Scientist: The target is the DNA translocase FtsK from Cytobacillus firmus.

Its sequence is: MRRITKSVANERYVEGQQVVIDEQTASISLLQRRLRIGFISAVMIMDRMEEEGVVGPYNGPLPREVLVKKHRSDN

The starting minibinder is: MSELERYRREVARRFREANEAFARAFEREFAKIPSDDDERIAEQFEVRNAFVRASDEFIEEVAREDPEAARRLIEVQDEIGRVIARLYREARAR

Predicted complex (target, then binder):
């Protein structure tokens, strides 16, 4: 279980990061739906994004901040 | 307060109640699972996954007509998701 979940989180990290940046929303349920992954894999992706400065730390009852802004690259 | 704002608050309140009830039941069942029983832990989180999937369908329906109401539901879901994530982290640290 842990090795499979960690493997999914590693393989889907870049896609998950893109989803969070594009939507400007640090949401575990968004990751689950868009990536079609389980809750634990989404938690691992979110934790890695915090470590890498993509999202802010746990913010109590409020969502984490998204620290990397969506670029104007949608020409 | 407008009728639209009252509607938004009521929808969010009911959604929060369902999410909190889920979290309480989830915590009770999860506490029965040994921290090294990976298979049962995974099975319990499939229950969470099903709840999230059903909630996302409802959120999408709300979003079609009232994006701000949907945003409030997402905030509730994420708050409860952090509670459940904490349960997972604590179990793996044991």
């Amino acid at each position: 279980m842990r090795r499979i979940t960690k493997s999914v989180a590693n393989e889907r990290y870049v896609e998950g990061q893109q989803v969070v940046i594009d939507e400007q929303t640090a949401s575990i349920s968004l990751l689950q739906r868009r990536l079609r992954i389980g809750f634990i894999s989404a938690v691992m992706i979110m934790d890695r994004m915090e470590e890498e400065g993509v999202v802010g730390p746990y913010n109590g009852p409020l969502p984490r901040e998204v620290l990397v802004k969506k670029h104007r690259s949608d020409n | 307060m407008s009728e639209l704002e009252r509607y938004r608050r009521e929808v969010a309140r009911r959604f929060r109640e369902a999410n909190e009830a889920f979290a309480r039941a989830f915590e009770r069942e999860f506490a029965k699972i040994p921290s090294d029983d990976d298979e049962r832990i995974a099975e319990q989180f499939e229950v969470r996954n099903a709840f999230v999937r059903a909630s996302d369908e409802f959120i999408e329906e709300v979003a079609r007509e009232d994006p701000e109401a949907a945003r409030r539901l997402i905030e509730v879901q994420d708050e409860i998701g952090r509670v459940i994530a904490r349960l997972y982290r604590e179990a793996r640290a044991r």

Colleague: Every structure and outcome here comes from comparing computed predictions, not from measurement.

Scientist: The first mutant carries R82F and I84Y in binder helix 3. Arg82 lies against the target's Tyr58 and hydrogen-bonds to its Pro61 backbone, while Ile84 rests on its Phe39. Is this a better binder than the starting design?

Colleague: No, they're predicted to be on par, so the start remains the incumbent. Phe82 meets target Pro61 and Tyr84 meets target Phe39, but the binder shifts and its Arg48 loses Phe39. The aromatic packing may just offset the lost contacts.

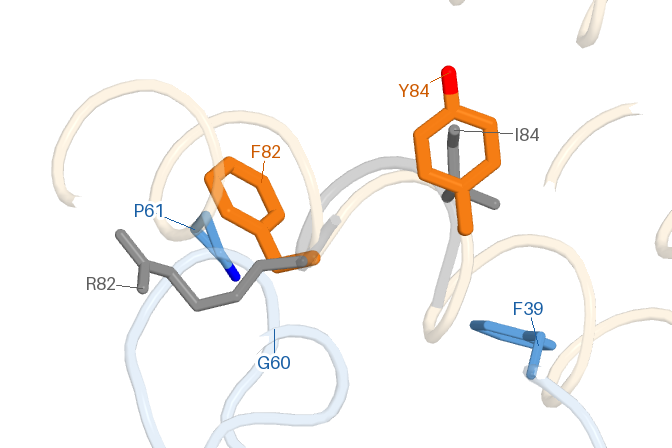
R82F and I84Y near target Phe39 and Pro61, with the old binder laid onto the new pose, old side chains gray, new ones orange and target residues blue. Throughout, dashed lines are the polar contacts of just the one model drawn; the text counts only contacts that most of the models share.

Scientist: Binder Asp56, in helix 2, leans on target Arg33, and Ile84 on target Phe39. Does the D56E and I84V mutant bind more poorly than the incumbent?

Colleague: Yes, by prediction, and it has no reliable bound arrangement. Both mutations are conservative, but a longer acid or a smaller hydrophobic group may spoil the fit.

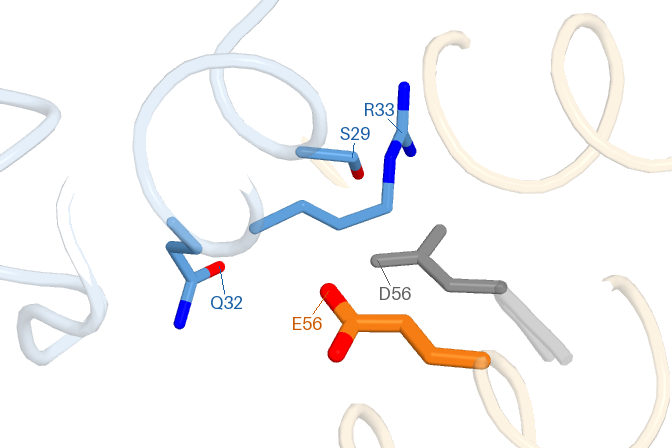
D56E beside target Ser29, Gln32 and Arg33.

Scientist: Binder Asp38, in helix 2, contacts target Met1, and Glu75, in helix 3, grazes target Pro63. Would D38S with E75I leave binding unaffected?

Colleague: No, predicted binding drops, and the binder's placement becomes uncertain. Two negative charges go, but those sparse contacts don't explain the loss.

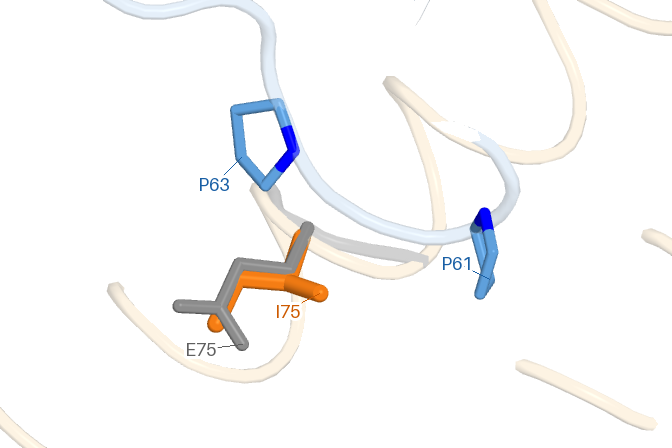
E75I near target Pro61 and Pro63, with the mutant laid onto the earlier pose.

Scientist: In helix 3, binder Glu79 has no consistent partner, while Ala85 sits against target Phe39. Verdict on E79A with A85R?

Colleague: Detrimental, as modelled, with no dependable docking. An arginine at 85 would lie near target Arg64, so charge repulsion is a plausible cause.

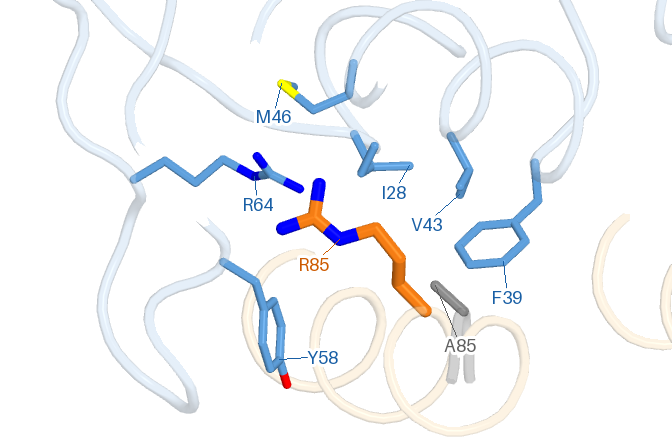
A85R among target Ile28, Phe39, Tyr58 and Arg64.

Scientist: On the same helix, binder Asp78 brushes target Ser27 and Ile28, and Arg86 just reaches target Tyr58. Does the D78N and R86Q mutant bind less or more avidly?

Colleague: Less avidly, the prediction says, and no clear complex emerges. Asparagine keeps aspartate's shape without its charge, so the charge may matter, though R86Q could contribute.

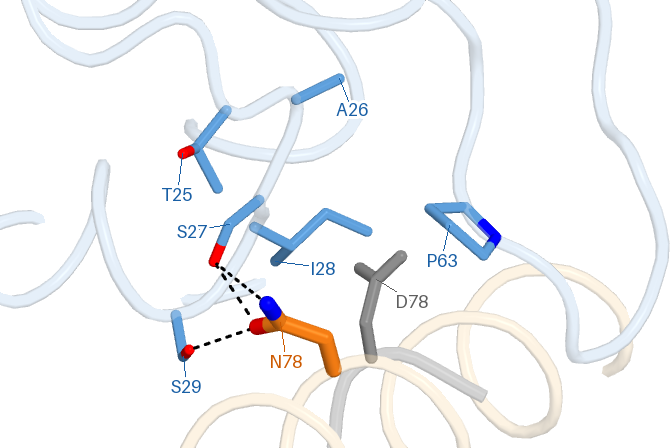
D78N near target Ser27, Ile28 and Ser29.

Scientist: E79K changes the binder's unpartnered Glu79, and Y88L replaces its helix 3 tyrosine, which rests on target Ile40. Does this mutant hold on more tightly?

Colleague: Seemingly not; its modelled grip loosens and its position is unresolved. Leucine may cover that hydrophobic surface less well than a broad ring, but the charge reversal clouds the comparison.

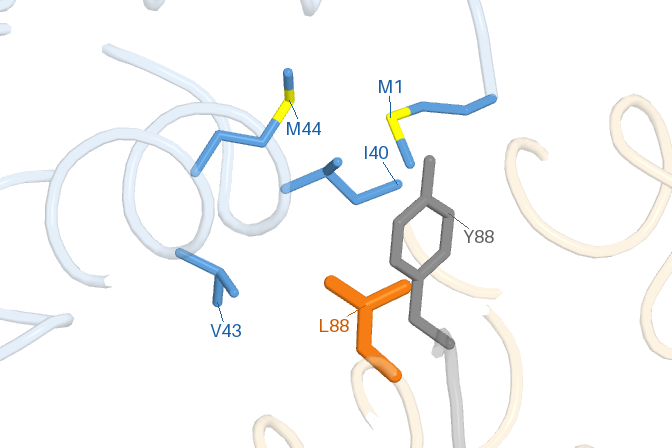
Y88L beside target Ile40 and Val43.

Scientist: Binder Glu60, in helix 2, forms a salt bridge with target Arg33, and Tyr88 covers target Ile40. Do E60W and Y88V make a better binder than the incumbent?

Colleague: No, a poorer one is predicted, without a convincing binding mode. Tryptophan cannot make the salt bridge, and valine offers much less surface than tyrosine; either could be responsible.

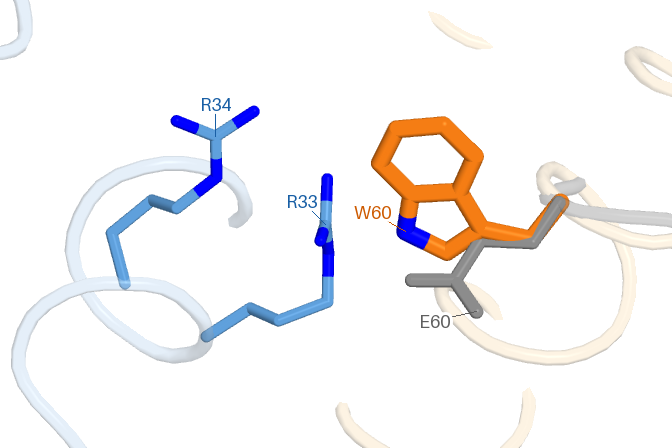
E60W near target Arg33 and Arg34, with the mutant superimposed on the earlier pose.

Scientist: Binder Asp78 lightly touches target Ser27 and Ile28, while Glu79 touches nothing steadily. Is it true that D78W with E79G binds more poorly?

Colleague: Yes, that's the prediction, and no trustworthy pose appears. Tryptophan puts a bulky ring in place of a small acid, and glycine tends to destabilize helices, so both are suspects.

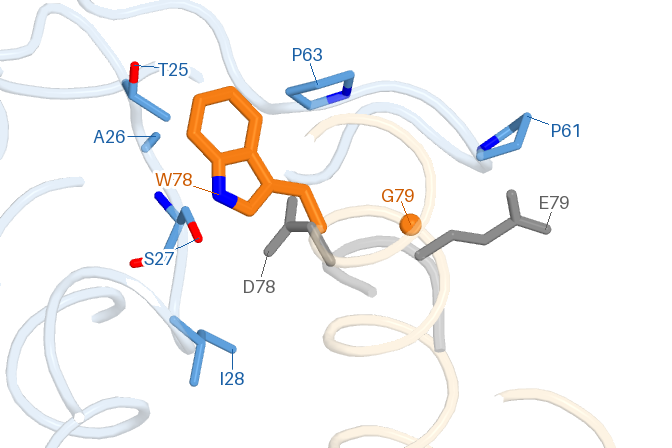
D78W and E79G near target Ser27, Ile28 and Pro63, overlaid on the earlier pose.

Scientist: Binder Ala42, in helix 2, skims target Met1, and Gly81, in helix 3, skims target Phe39. Would A42V with G81D leave binding unchanged?

Colleague: No, binding is expected to fall, and the docking is uncertain. Glycine may leave room for the Phe39 ring, where aspartate would add both bulk and charge.

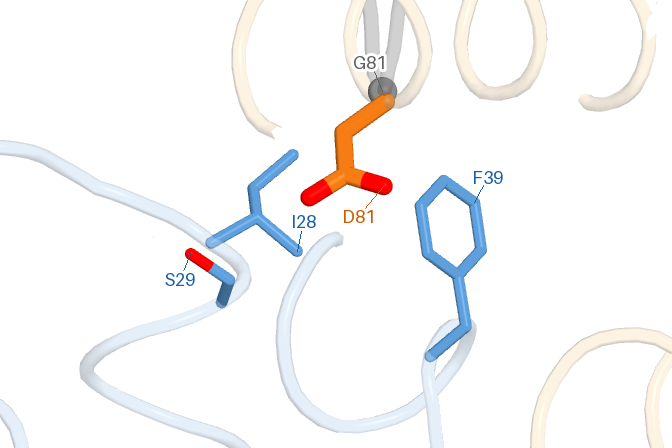
G81D beside target Ile28, Ser29 and Phe39.

Scientist: Binder Asp78 borders target Ser27 and Ile28, and Ala85 contacts target Phe39. Verdict on D78A with A85S?

Colleague: Detrimental in the prediction, with no well-defined complex. Losing the acid is again a candidate cause, as is putting a hydroxyl against a hydrophobic ring.

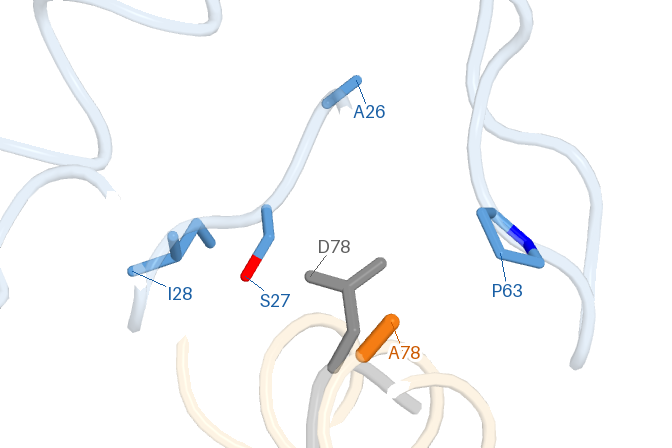
D78A near target Ser27 and Ile28, with the mutant placed on the earlier pose.

Scientist: D78I and G81D alter the binder's faint contacts with target Ser27 and Ile28, and with Phe39, respectively. Is binding less or more avid?

Colleague: Less avid, as computed, and the binder finds no definite seat. An acid one helical turn along apparently cannot stand in for Asp78, and it may crowd target Phe39.

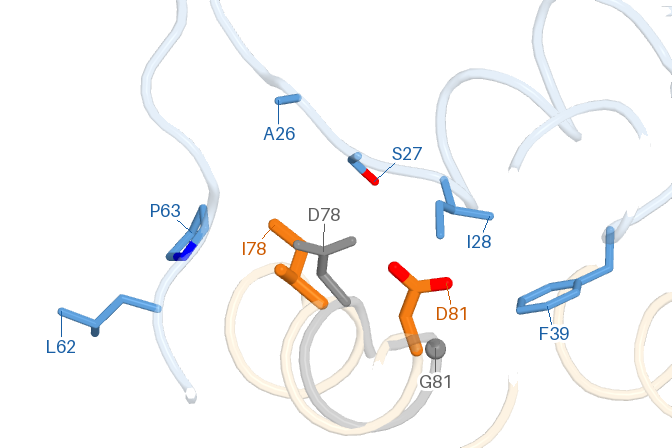
D78I and G81D near target Ser27, Ile28 and Phe39, overlaid on the earlier pose.

Scientist: Binder Arg40, in helix 2, has no stable target contact, and Arg86 only grazes target Tyr58. Does the R40A and R86V mutant hold on more tightly?

Colleague: Seemingly yes, and by a large predicted margin, so it becomes the incumbent. Val86 settles on the target's Gly60 and Pro61 loop, while Ala40 stays unengaged. Binder Ile74 gains contact with target Arg33, Gln77 a backbone hydrogen bond to target Ser29, and Tyr88 contact with target Phe39, which binder Arg48 loses.

Compact, nonpolar valine probably suits that loop. Removing two positive charges may also help against an arginine-rich surface, so neither mutation gets sole credit.

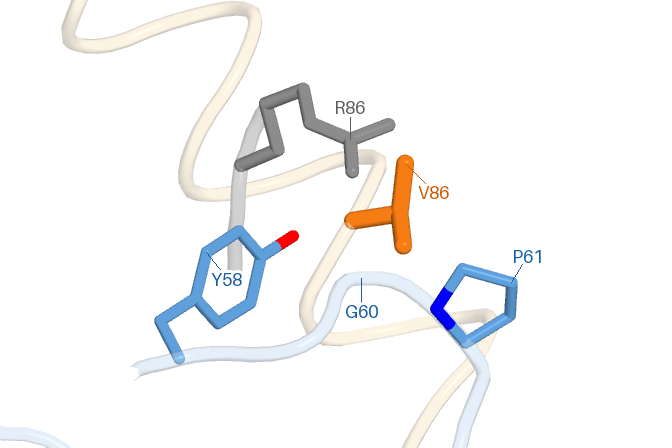
R86V beside target Tyr58, Gly60 and Pro61.

Scientist: In helix 2 of this incumbent, Arg48 hardly reaches target Phe39, and Asp56 lies against target Arg33. Do R48Q and D56T make a better binder?

Colleague: Yes, it's predicted to be better, and both mutations carry forward. Gln48 hydrogen-bonds to target Gln32 and rests on Phe39, while Thr56 keeps the Arg33 contact. Binder Asp78 gains a hydrogen bond to target Ser29 and a salt bridge with Arg33. Binder Ala85 presses on target Phe39, though Gln77 loses its backbone bond to target Ser29.

The richer polar network probably explains the gain. Removing the acid at 56 may leave target Arg33 freer to pair with binder Asp78.

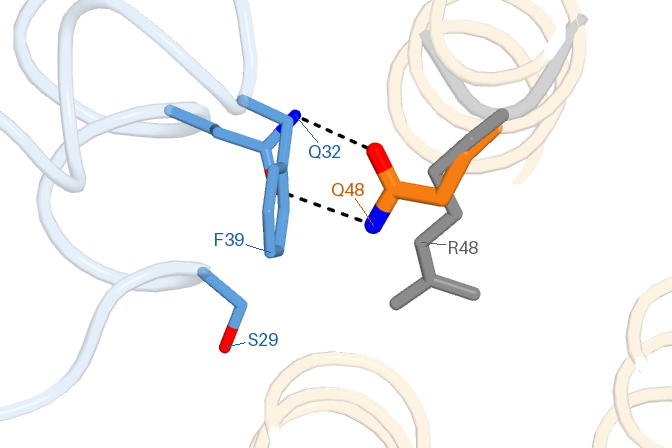
R48Q beside target Ser29, Gln32 and Phe39.

Scientist: Binder Thr56 touches target Arg33, and Asp78 now bonds with target Ser27, Ser29 and Arg33. Would T56N with D78I leave binding unaffected?

Colleague: No, predicted binding drops sharply, with no credible placement. Isoleucine's side chain can neither accept hydrogen bonds nor pair with arginine, which is the likely problem, although T56N isn't tested alone.

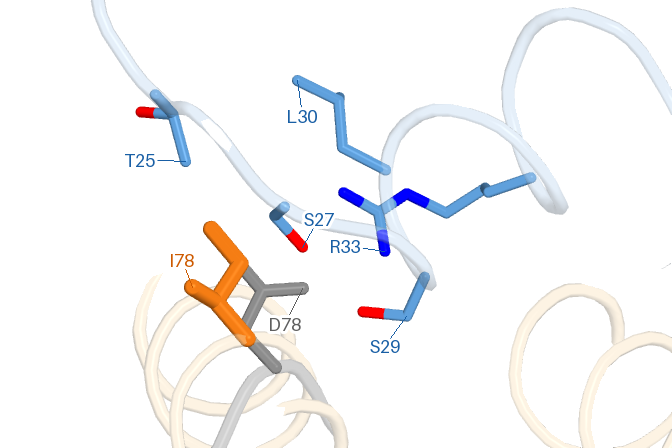
D78I near target Ser27, Ser29 and Arg33, superimposed on the earlier pose.

Scientist: Binder Val52, in helix 2, sits against target Gln32, and Asp78 holds the target's two serines and Arg33. Verdict on V52Q with D78L?

Colleague: Strongly detrimental, as modelled, and the complex is unresolved. Leucine branches like aspartate but is nonpolar, suggesting shape alone isn't enough. Glutamine at 52 might also disturb the packing.

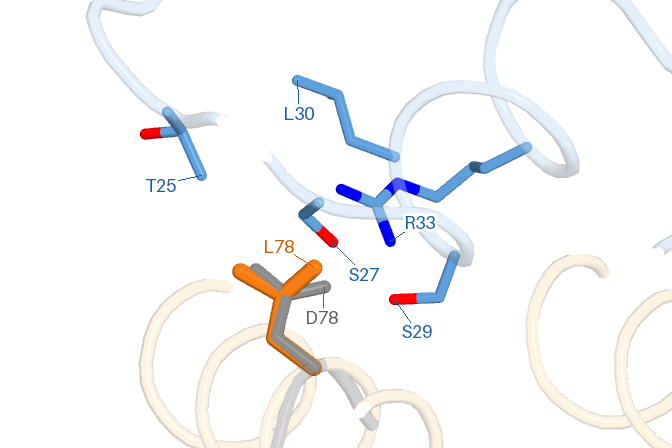
D78L near target Ser27, Ser29 and Arg33, laid onto the earlier pose.

Scientist: Binder Glu60 now only brushes target Arg36, while Asp78 has those same polar partners. Does E60D with D78Y bind less or more avidly?

Colleague: Far less avidly, by prediction, again without a reliable pose. Tyrosine can hydrogen-bond, but it is bulky and uncharged, so it probably can't sustain that network. Shortening Glu60 may add to the loss.

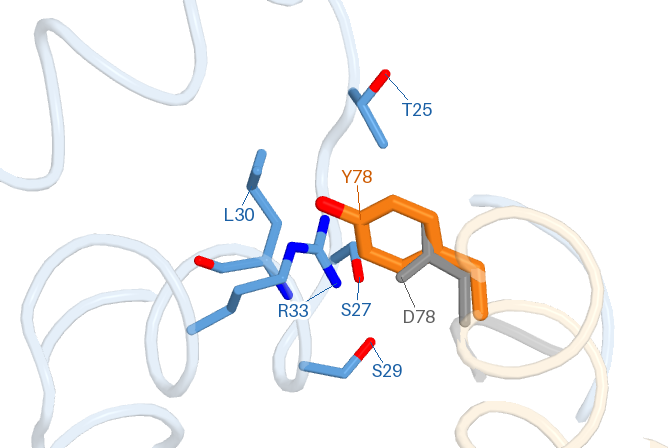
D78Y near target Ser27, Ser29 and Arg33, overlaid on the earlier pose.

Scientist: In helix 2, binder Phe45 and Gln48 both touch target Phe39, and Gln48 hydrogen-bonds to target Gln32. Does the F45M and Q48Y mutant hold on more tightly?

Colleague: Seemingly not; its predicted grip stays similar, and the incumbent stands. Met45 contacts target Phe39 and Ile40, and Tyr48 keeps Phe39 but lacks the Gln32 bond. Target Ser29 trades its bond with binder Asp78 for a backbone bond with Gln77, and binder Tyr88 loses target Val43. Gains and losses appear to cancel.

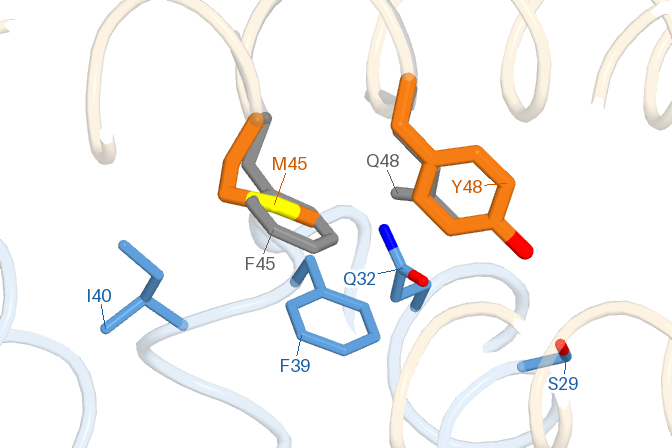
F45M and Q48Y beside target Gln32, Phe39 and Ile40.

Scientist: Binder Phe30, in helix 1, makes no lasting target contact, and Ala85 rests on target Phe39. Do F30L and A85E make a better binder than the incumbent?

Colleague: Yes, the prediction favors this mutant, and it takes over. Glu85 lies against target Ile28 and Tyr58 and forms a salt bridge with Arg64, while Leu30 has no steady partner. Charge pairing is the likely reason, consistent with the poorer mutant carrying arginine at 85, though an indirect effect of F30L remains possible.

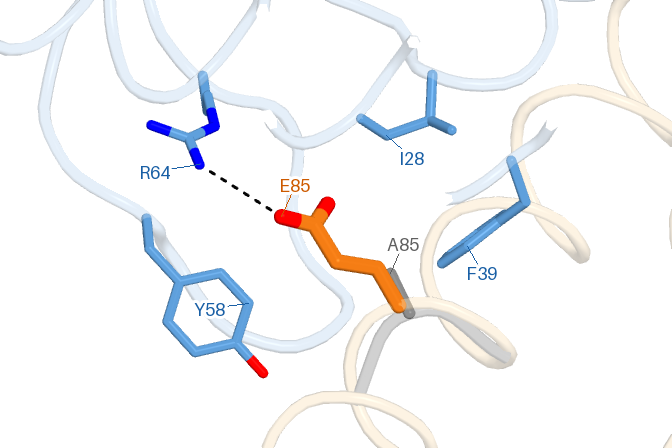
A85E among target Ile28, Phe39, Tyr58 and Arg64.

Scientist: Which design is best overall?

Colleague: That one, which carries F30L, R40A, R48Q, D56T, A85E and R86V and is predicted to bind far better than the start.

Its sequence is: MSELERYRREVARRFREANEAFARAFERELAKIPSDDDEAIAEQFEVQNAFVRASTEFIEEVAREDPEAARRLIEVQDEIGRVIEVLYREARAR

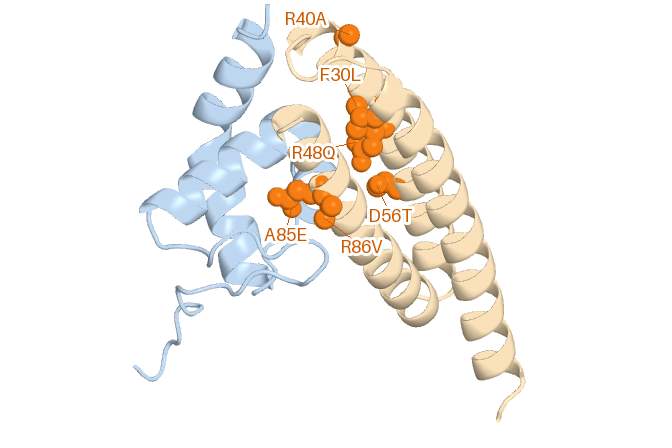
The whole final complex, with the target pale blue, the binder pale orange and side chains that differ from the start as orange spheres.

Scientist: So what does this target want from a binder?

Colleague: The predictions favor hydrophobic cover and matched charges, supplied by helices 2 and 3. Binder Phe45, Ile84 and Tyr88 cover the target patch formed by Phe39, Ile40 and Val43, and a compact Val86 fits the target's Gly60 and Pro61. Methionine at 45 and tyrosine at 84 seem tolerated.

Among polar positions, the strongest case is for binder Asp78, which joins target Ser27, Ser29 and Arg33; every mutant replacing it fares worse. Binder Glu85 pairs with target Arg64, Glu60 with target Arg36, and Arg89 with target Asp47. The amides of binder Gln48 and Asn49 hydrogen-bond to target Gln32.

The predictions argue against removing the acid at binder position 78, swapping Tyr88 for a smaller aliphatic residue, replacing Gly81 with aspartate, or putting a positive charge at 85. Because the mutations come in pairs, each of these single-position preferences remains an inference.